Student: What is the target, and where does the binder sit on it?

Tutor: It is a bacterial DUF4258 domain-containing protein, or possibly one domain of it, and the binder is an antibody Fv.

Target sequence: MPYVLTAHAADAMEKRNIRREWLESVLVAPGRKSPDLVDSSLEHWLRIIPEHDNRVLRVIVNIQANPLRVVTLYFDRTVRGQL

The site includes target His8 and Arg16 in helices, Leu42, His44, Ile60, Val71 and Tyr74 in strands, and loop residues Asp36 to Asp39 and Asp76 to Thr78. The structures are computed rather than measured, and every effect on binding is a judgement drawn from the predicted interface.

Student: I have the starting Fv, with each chain numbered sequentially: VH: EVQLQESGPSLVKPSQTLSLTCSVTGDSITSNPWSWIRKFPGNKLEYMGYIYNARNINYHPSLKSRISITRDTSKNQYYLQLNSVTTEDTATYYCARLLGSYWGQGTSVTVSS VL: DIVLTQSPATLSVTPGDSVSLSCRASQSVEALVHWYQQKSHESPRLLIKYSFLRDSGIPSRFSGSGSGTDFTLSINSVETEDFGMYFCQQVLGKVYTFGGGTKLEIK

The predicted pose of the binder on its target:
């Protein structure tokens, strides 16, 4: 699946040590998708990352962009264990 | 063009129930979540809750015991019910698409004896 | 609970000045901050999503930055139409807290 990162998303991955393989696992096989609550072009794609203590990686993507655009991403502590 | 319009009473007595209607045109209320947000005197904004559908409703924890948000898809309207109001519920009430991508014009509600 | 503190409470400027408005969160909210503008006698308008992403139709003189706990809305060369209230909102979790606002007024 082709995708691009915003400069912000690329910076977030570097500063927070988010591995590209984790991002790509979410994009290939998200465990949950939900709509964004302010921008209808955005979705939230979530997946448990077993090799990182089963933390949930949330990826905010622009699904109307071609290629898919990753806007930002982070490990979401508020939904840990709830996926 | 999406438009939201609040309607309801401008004056409610303490201990009564505040009931407001949001009428939506230019979009279907089934296509995304719809919120209620209020602004107190002194410019403090408070998110109150949203409804997406019968199984996906969110309420601010401080209001959970007395708030109800419902909808009527045939009228393309959704509703706020706030029970047991006090003077501290005096505010301008807004309906909003999502958490605020579009806002209604707001309706001023005063809670007073 | 996550508290958002906006500063200053009031910012008095002359049109043409460049300004920065601060929003600080009591705990990390990642990049999950939105900014709204509310002019006198108008409803709020969404300006910035996710700390940095301008909403459609928002002039490029508005920009946002920050992640974690410190967030900034910048207005490069304030225009007379920009005076009013500015609110930040955090959207981590499901409580969606607003800051107390900054009033931008003419000097």
């Amino acid at each position: 699946m082709p995708y691009v990162l915003t400069a912000h998303a690329a910076d977030a991955m570097e500063k927070r040590n988010i591995r590209r393989e984790w991002l790509e696992s979410v994009l290939v096989a998200p465990g949950r998708k939900s709509p964004d609550l302010v921008d209808s072009s955005l979705e939230h794609w979530l997946r448990i990352i077993p090799e990182h203590d089963n933390r949930v990686l949330r990826v905010i993507v622009n699904i109307q962009a071609n290629p898919l655009r990753v806007v930002t991403l982070y490990f979401d502590r508020t939904v840990r264990g709830q996926l | 063009e999406v438009q939201l319009q609040e309607s309801g009473p401008s004056l409610v007595k303490p201990s009564q129930t505040l009931s407001l209607t949001c009428s939506v045109t230019g979009d279907s209320i089934t296509s995304n979540p719809w919120s209620w947000i209020r602004k107190f005197p002194g410019n403090k904004l408070e998110y109150m809750g949203y409804i997406y559908n019968a199984r996906n409703i969110n309420y601010h924890p401080s209001l959970k015991s007395r708030i109800s948000i419902t909808r009527d898809t045939s009228k393309n309207q959704y509703y706020l019910q706030l029970n047991s109001v006090t003077t501290e519920d005096t505010a301008t009430y807004y309906c909003a698409r999502l958490l605020g991508s579009y806002w209604g014009q707001g309706t001023s509600v005063t809670v007073s004896s | 609970d996550i508290v958002l503190t906006q500063s200053p409470a009031t910012l008095s400027v002359t049109p043409g000045d460049s300004v920065s408005l601060s929003c600080r969160a009591s705990q990390s909210v990642e990049a999950l901050v939105h900014w709204y503008q509310q002019k006198s006698h108008e409803s709020p308008r969404l300006l910035i999503k996710y700390s940095f992403l301008r909403d459609s139709g928002i002039p490029s003189r508005f920009s946002g930055s920050g992640s974690g706990t410190d967030f900034t809305l910048s207005i490069n060369s304030v225009e007379t139409e920009d005076f009013g209230m500015y609110f930040c909102q955090q959207v981590l979790g499901k409580v969606y807290t607003f800051g107390g606002g900054t009033k931008l007024e003419i000097k």

Each round builds on the best design so far. What happens with light-chain Y50V and L53K together?

Tutor: The modelled interface deteriorates sharply, so both are dropped. Light-chain Tyr50, in CDR-L2, hydrogen-bonds to target Asp36 and His44 and rests against Asp36, Leu42 and Ile60, while light-chain Leu53 only brushes Asp39, Leu42 and Val71. The variant has no reliable placement. Valine cannot make tyrosine's side-chain hydrogen bonds, but with two mutations neither can be singled out.

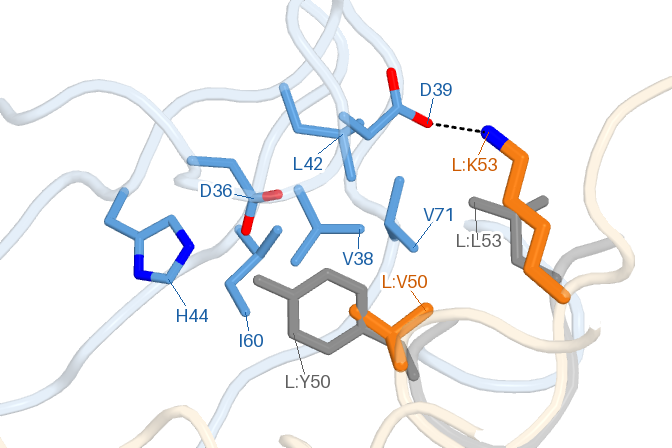
Light-chain Y50V and L53K near target Asp36, Leu42, His44 and Val71, with old side chains gray, new ones orange and target residues blue. Here and below, any dashes link polar atoms that lie close in one sampled model; the description keeps to bonds found in a majority of the models.

Student: And light-chain Y50D alone?

Tutor: It is a far poorer predicted binder, again without a dependable pose. Aspartate probably falls short of the hydrophobic target Leu42 and Ile60, and it brings negative charge toward Asp36. Tyrosine, which stays, offers both a broad ring and a hydroxyl.

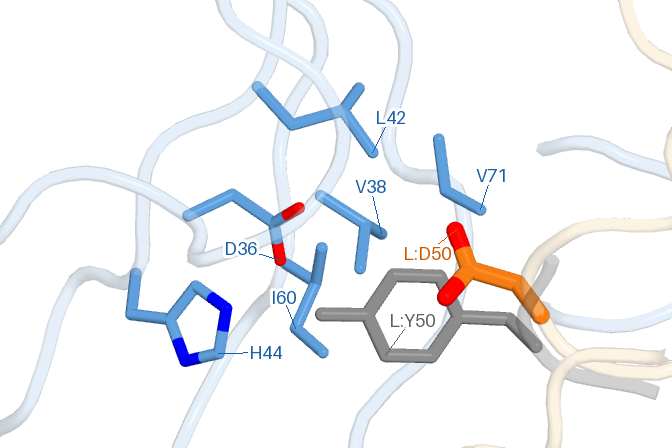
Light-chain Y50D laid onto the earlier design's pose, near target Asp36, Leu42, His44 and Ile60.

Student: What does heavy-chain Y52D do?

Tutor: The modelled interface improves, making this the best design so far. The tyrosine, in CDR-H2, lies against target Pro35, whereas the aspartate makes no lasting contact. That packing seems dispensable, though the contacts do not explain the gain.

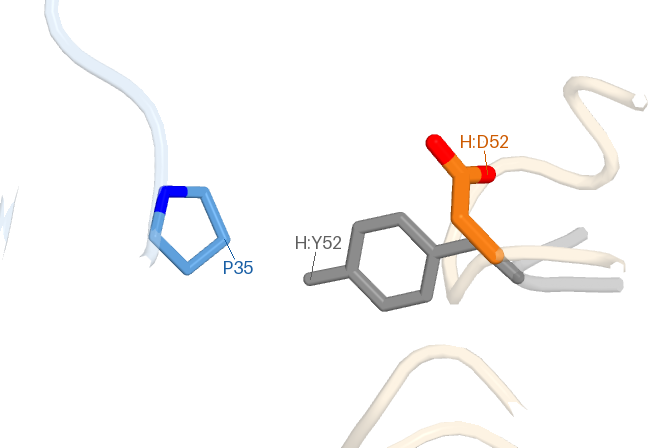
Heavy-chain Y52D beside target Pro35.

Student: With that carried forward, how does light-chain F52S fare?

Tutor: Predicted binding falls steeply, and the mutation is discarded. This CDR-L2 phenylalanine leans on target His8, and with serine the Fv cannot be placed with confidence. A small polar group presumably cannot replace the surface that one ring offers another.

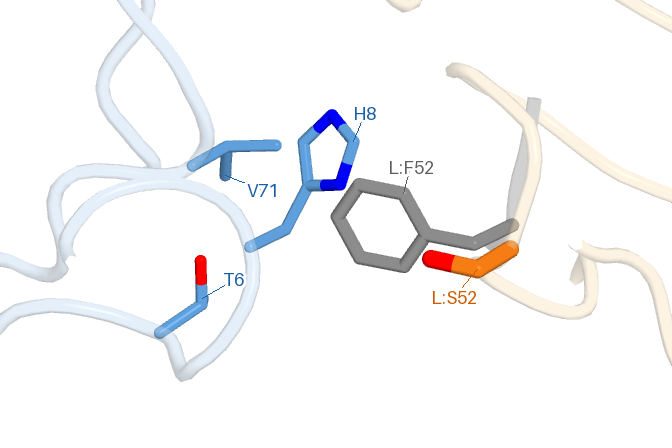
Light-chain F52S near target Thr6, His8 and Val71.

Student: What about heavy-chain L98F, in CDR-H3?

Tutor: The result is a much poorer predicted binder, so leucine remains. Leucine packs against target Leu37 and Val38, and phenylalanine keeps both contacts while adding Ser40. The extra contact does not account for the drop, but the larger, stiffer side chain may crowd this target loop.

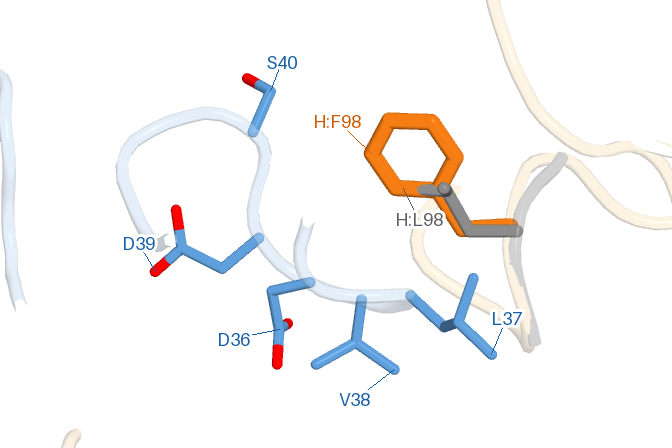
Heavy-chain L98F beside target Leu37, Val38 and Ser40.

Student: And next door, heavy-chain L99Y?

Tutor: The modelled interface deteriorates severely, and tyrosine is not kept. Heavy-chain Leu99 touches target Leu37 and shares a backbone-to-backbone hydrogen bond with it. The variant yields no trustworthy pose. Backbone pairing needs close approach, which a bulky ring could obstruct.

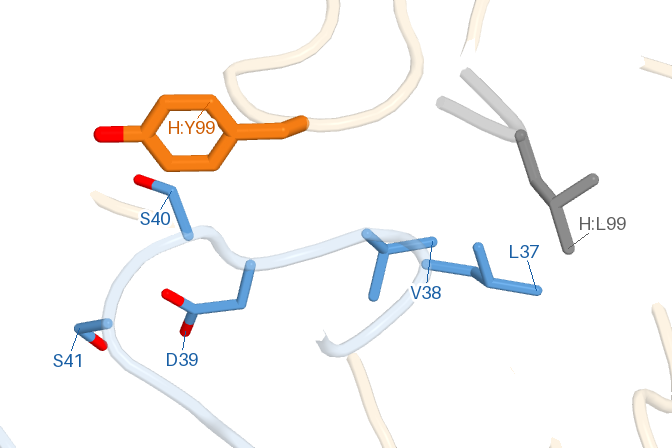
Heavy-chain L99Y laid onto the earlier design's pose, near target Leu37, Val38 and Asp39.

Student: Suppose heavy-chain R55G is combined with L99I.

Tutor: That gives a better predicted binder, and both join Y52D in the best design so far. Heavy-chain position 55, in CDR-H2, has no persistent target contact as arginine or glycine. Heavy-chain Ile99 retains the backbone bond and packing with target Leu37 and also reaches Val38. Its branching may suit that hydrophobic pair, but the mutations arrive together, so the credit cannot be assigned.

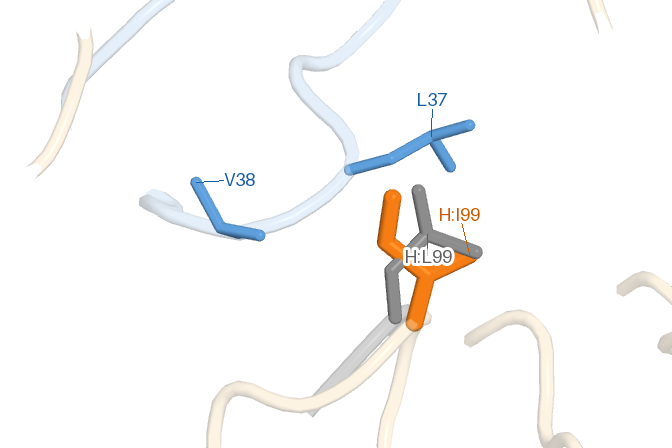
Heavy-chain L99I beside target Leu37 and Val38.

Student: How does light-chain L92Y turn out?

Tutor: Its modelled interface is much worse, so it is set aside. The leucine, in CDR-L3, sits against target Tyr74 and Thr78, while tyrosine keeps only Tyr74. Light-chain Gln27 and the backbone of Ser28 also lose their hydrogen bonds to target Arg77, although light-chain Leu46 picks up Val38. The ring may displace the target loop carrying Arg77 and Thr78.

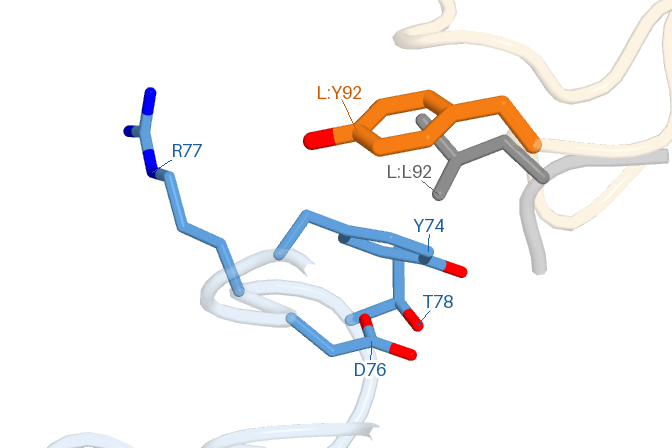
Light-chain L92Y near target Tyr74, Arg77 and Thr78.

Student: What comes of light-chain K49R?

Tutor: It is a far poorer predicted binder, and lysine stays. This framework lysine lies along target Val38 and Asp39 and forms a salt bridge with Asp39. Arginine keeps the charge, yet no convincing pose emerges. Its wider, flat tip may not fit the same space.

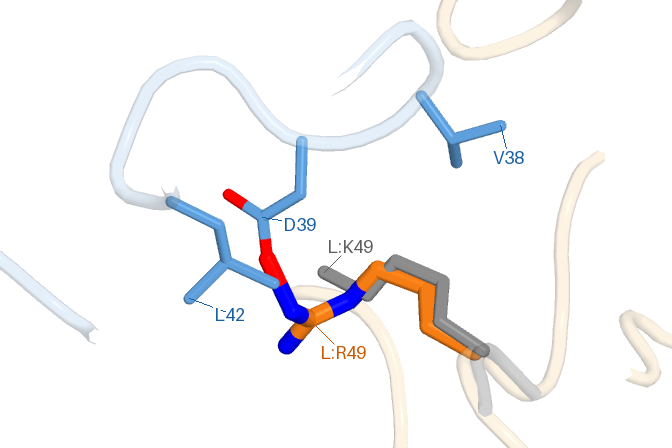
Light-chain K49R near target Val38, Asp39 and Leu42.

Student: And light-chain E30V, in CDR-L1?

Tutor: The modelled interface deteriorates, so glutamate is retained. It forms a salt bridge with target Arg16 and packs against Tyr74. Valine touches both but cannot pair with the charge. The two light-chain hydrogen bonds to target Arg77 also disappear, as does the contact between light-chain Leu92 and target Thr78, suggesting that the salt bridge steadies this whole edge.

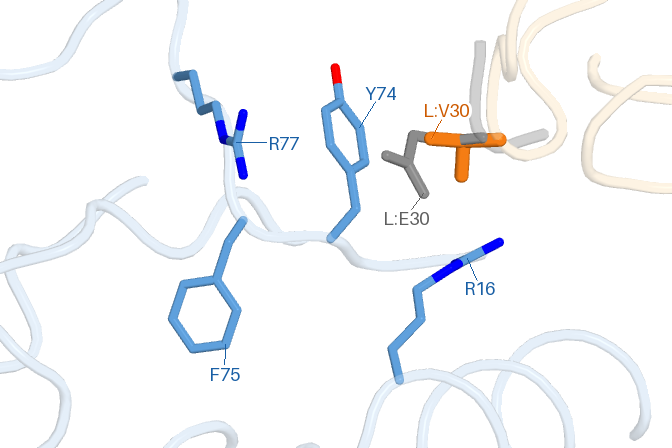
Light-chain E30V near target Arg16, Tyr74 and Arg77.

Student: What is the effect of heavy-chain I99V?

Tutor: Predicted binding weakens, and isoleucine keeps its place. Valine preserves the backbone bond and packing with target Leu37 but, being one carbon shorter, misses Val38. Taken with the tyrosine result, this suggests a position that needs enough reach without a ring's bulk.

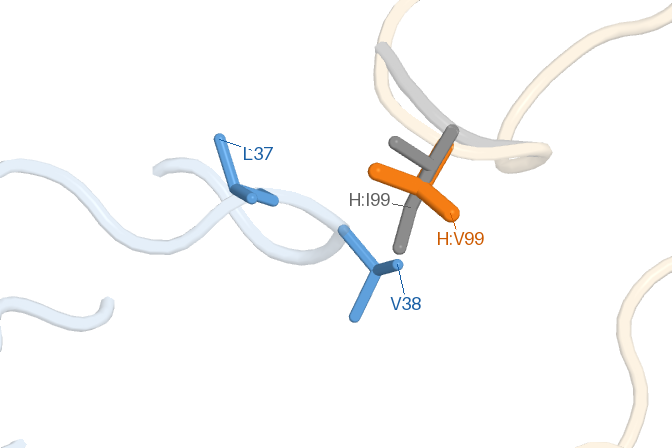
Heavy-chain I99V beside target Leu37 and Val38.

Student: What about light-chain L53S?

Tutor: This is a poorer predicted binder and is not adopted. Leucine only grazes target Asp39, Leu42 and Val71, and serine has no stable contact. Light-chain Phe52 also loses its current contact with target Val71, while light-chain Tyr96 gains one with Leu37. The leucine may therefore help position the neighbouring phenylalanine.

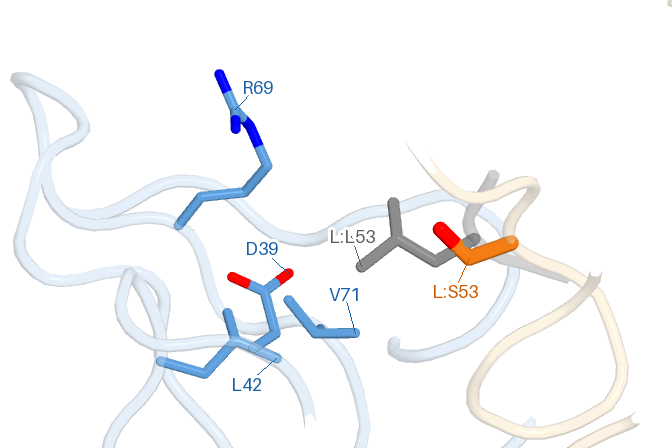
Light-chain L53S near target Asp39, Leu42 and Val71.

Student: And light-chain L92K?

Tutor: The modelled interface deteriorates drastically, leaving leucine in place. Its packing against target Tyr74 and Thr78 gives way to an uncertain pose. Lysine might put a charge on that packing surface, close to the like-charged Arg77. Since tyrosine also does badly, a compact nonpolar side chain seems to suit this spot.

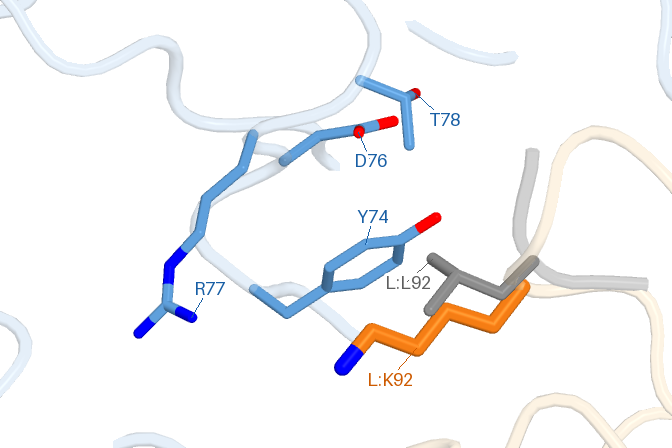
Light-chain L92K near target Tyr74, Asp76, Arg77 and Thr78.

Student: What happens with heavy-chain L98G?

Tutor: The modelled interface improves, and this becomes the best design so far. Where leucine packs against target Leu37 and Val38, glycine scarcely reaches Leu37. However, light-chain Leu46 now meets Val38 and light-chain Tyr96 meets Leu37. Removing the side chain may let the target loop settle between the two chains, which fits the poor showing of phenylalanine here.

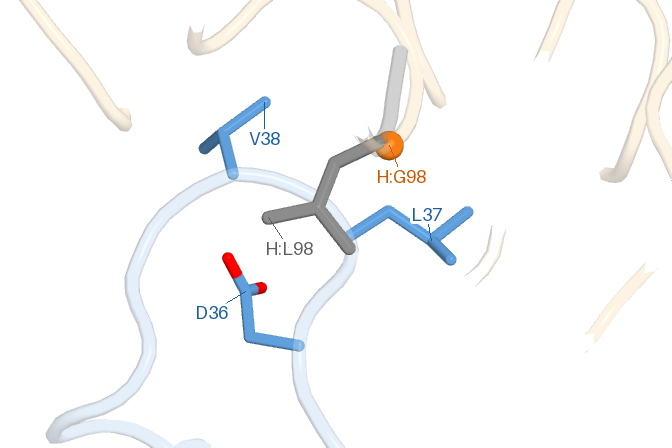
Heavy-chain L98G beside target Asp36, Leu37 and Val38.

Student: Building on that, what does heavy-chain G100S do?

Tutor: It makes a much poorer predicted binder, so glycine stays. This CDR-H3 glycine just skims target Val38, and serine holds no regular contact. Light-chain Leu46 and Tyr96 lose their hold on target Val38 and Leu37, though heavy-chain Tyr50 gains Leu37. The loop may need a backbone shape or tight clearance that glycine allows.

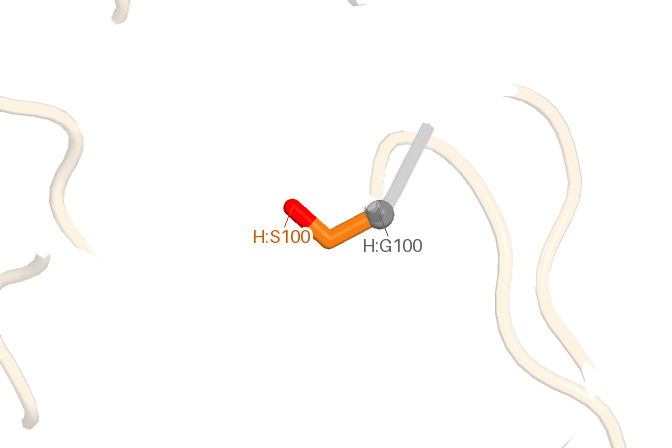
Heavy-chain G100S, with no target residue close enough to be drawn.

Student: Which design is best overall?

Tutor: The one with heavy-chain Y52D, R55G, L98G and L99I and an unchanged light chain. It is a far better predicted binder than the start, with a confidently modelled interface.

Its sequences are: VH: EVQLQESGPSLVKPSQTLSLTCSVTGDSITSNPWSWIRKFPGNKLEYMGYIDNAGNINYHPSLKSRISITRDTSKNQYYLQLNSVTTEDTATYYCARGIGSYWGQGTSVTVSS VL: DIVLTQSPATLSVTPGDSVSLSCRASQSVEALVHWYQQKSHESPRLLIKYSFLRDSGIPSRFSGSGSGTDFTLSINSVETEDFGMYFCQQVLGKVYTFGGGTKLEIK

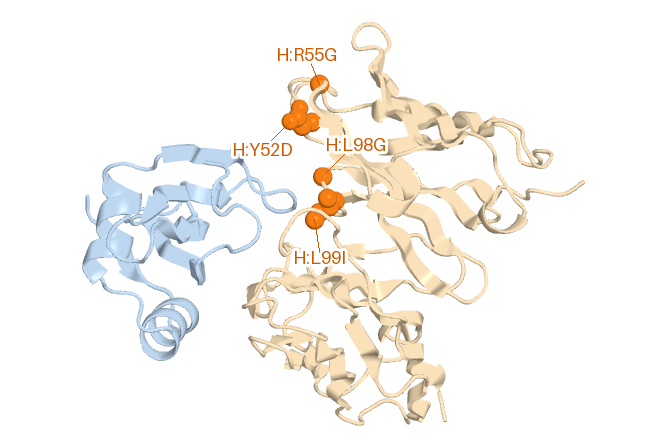
The final complex, with the target pale blue, the binder pale orange and side chains that differ from the start as orange spheres.

Student: So what does this target want from a binder?

Tutor: The predictions favor a snug hydrophobic seat for target Leu37 and Val38. Heavy-chain Ile99 touches both and pairs with the Leu37 backbone, supported by heavy-chain Pro33 and Ser101 and light-chain His34, Leu46 and Tyr96. Glycine is preferred on either side, at heavy-chain 98 and 100.

On the light chain, they favor Tyr50 for hydrogen bonds to target Asp36 and His44, aromatic Phe52 against His8 and Val71, and nonpolar Leu53 beside it. Light-chain Lys49 and Glu30 answer the charges of target Asp39 and Arg16, light-chain Leu92 fits against Tyr74 and Thr78, and light-chain Gln27 and Ser28 hold Arg77.

They argue against rings at heavy-chain 98 and 99, a shorter side chain at 99, and serine at 100. On the light chain, avoid shrinking 50, 52 or 53, removing the charge at 30, placing tyrosine or lysine at 92, and assuming that arginine can stand in for Lys49.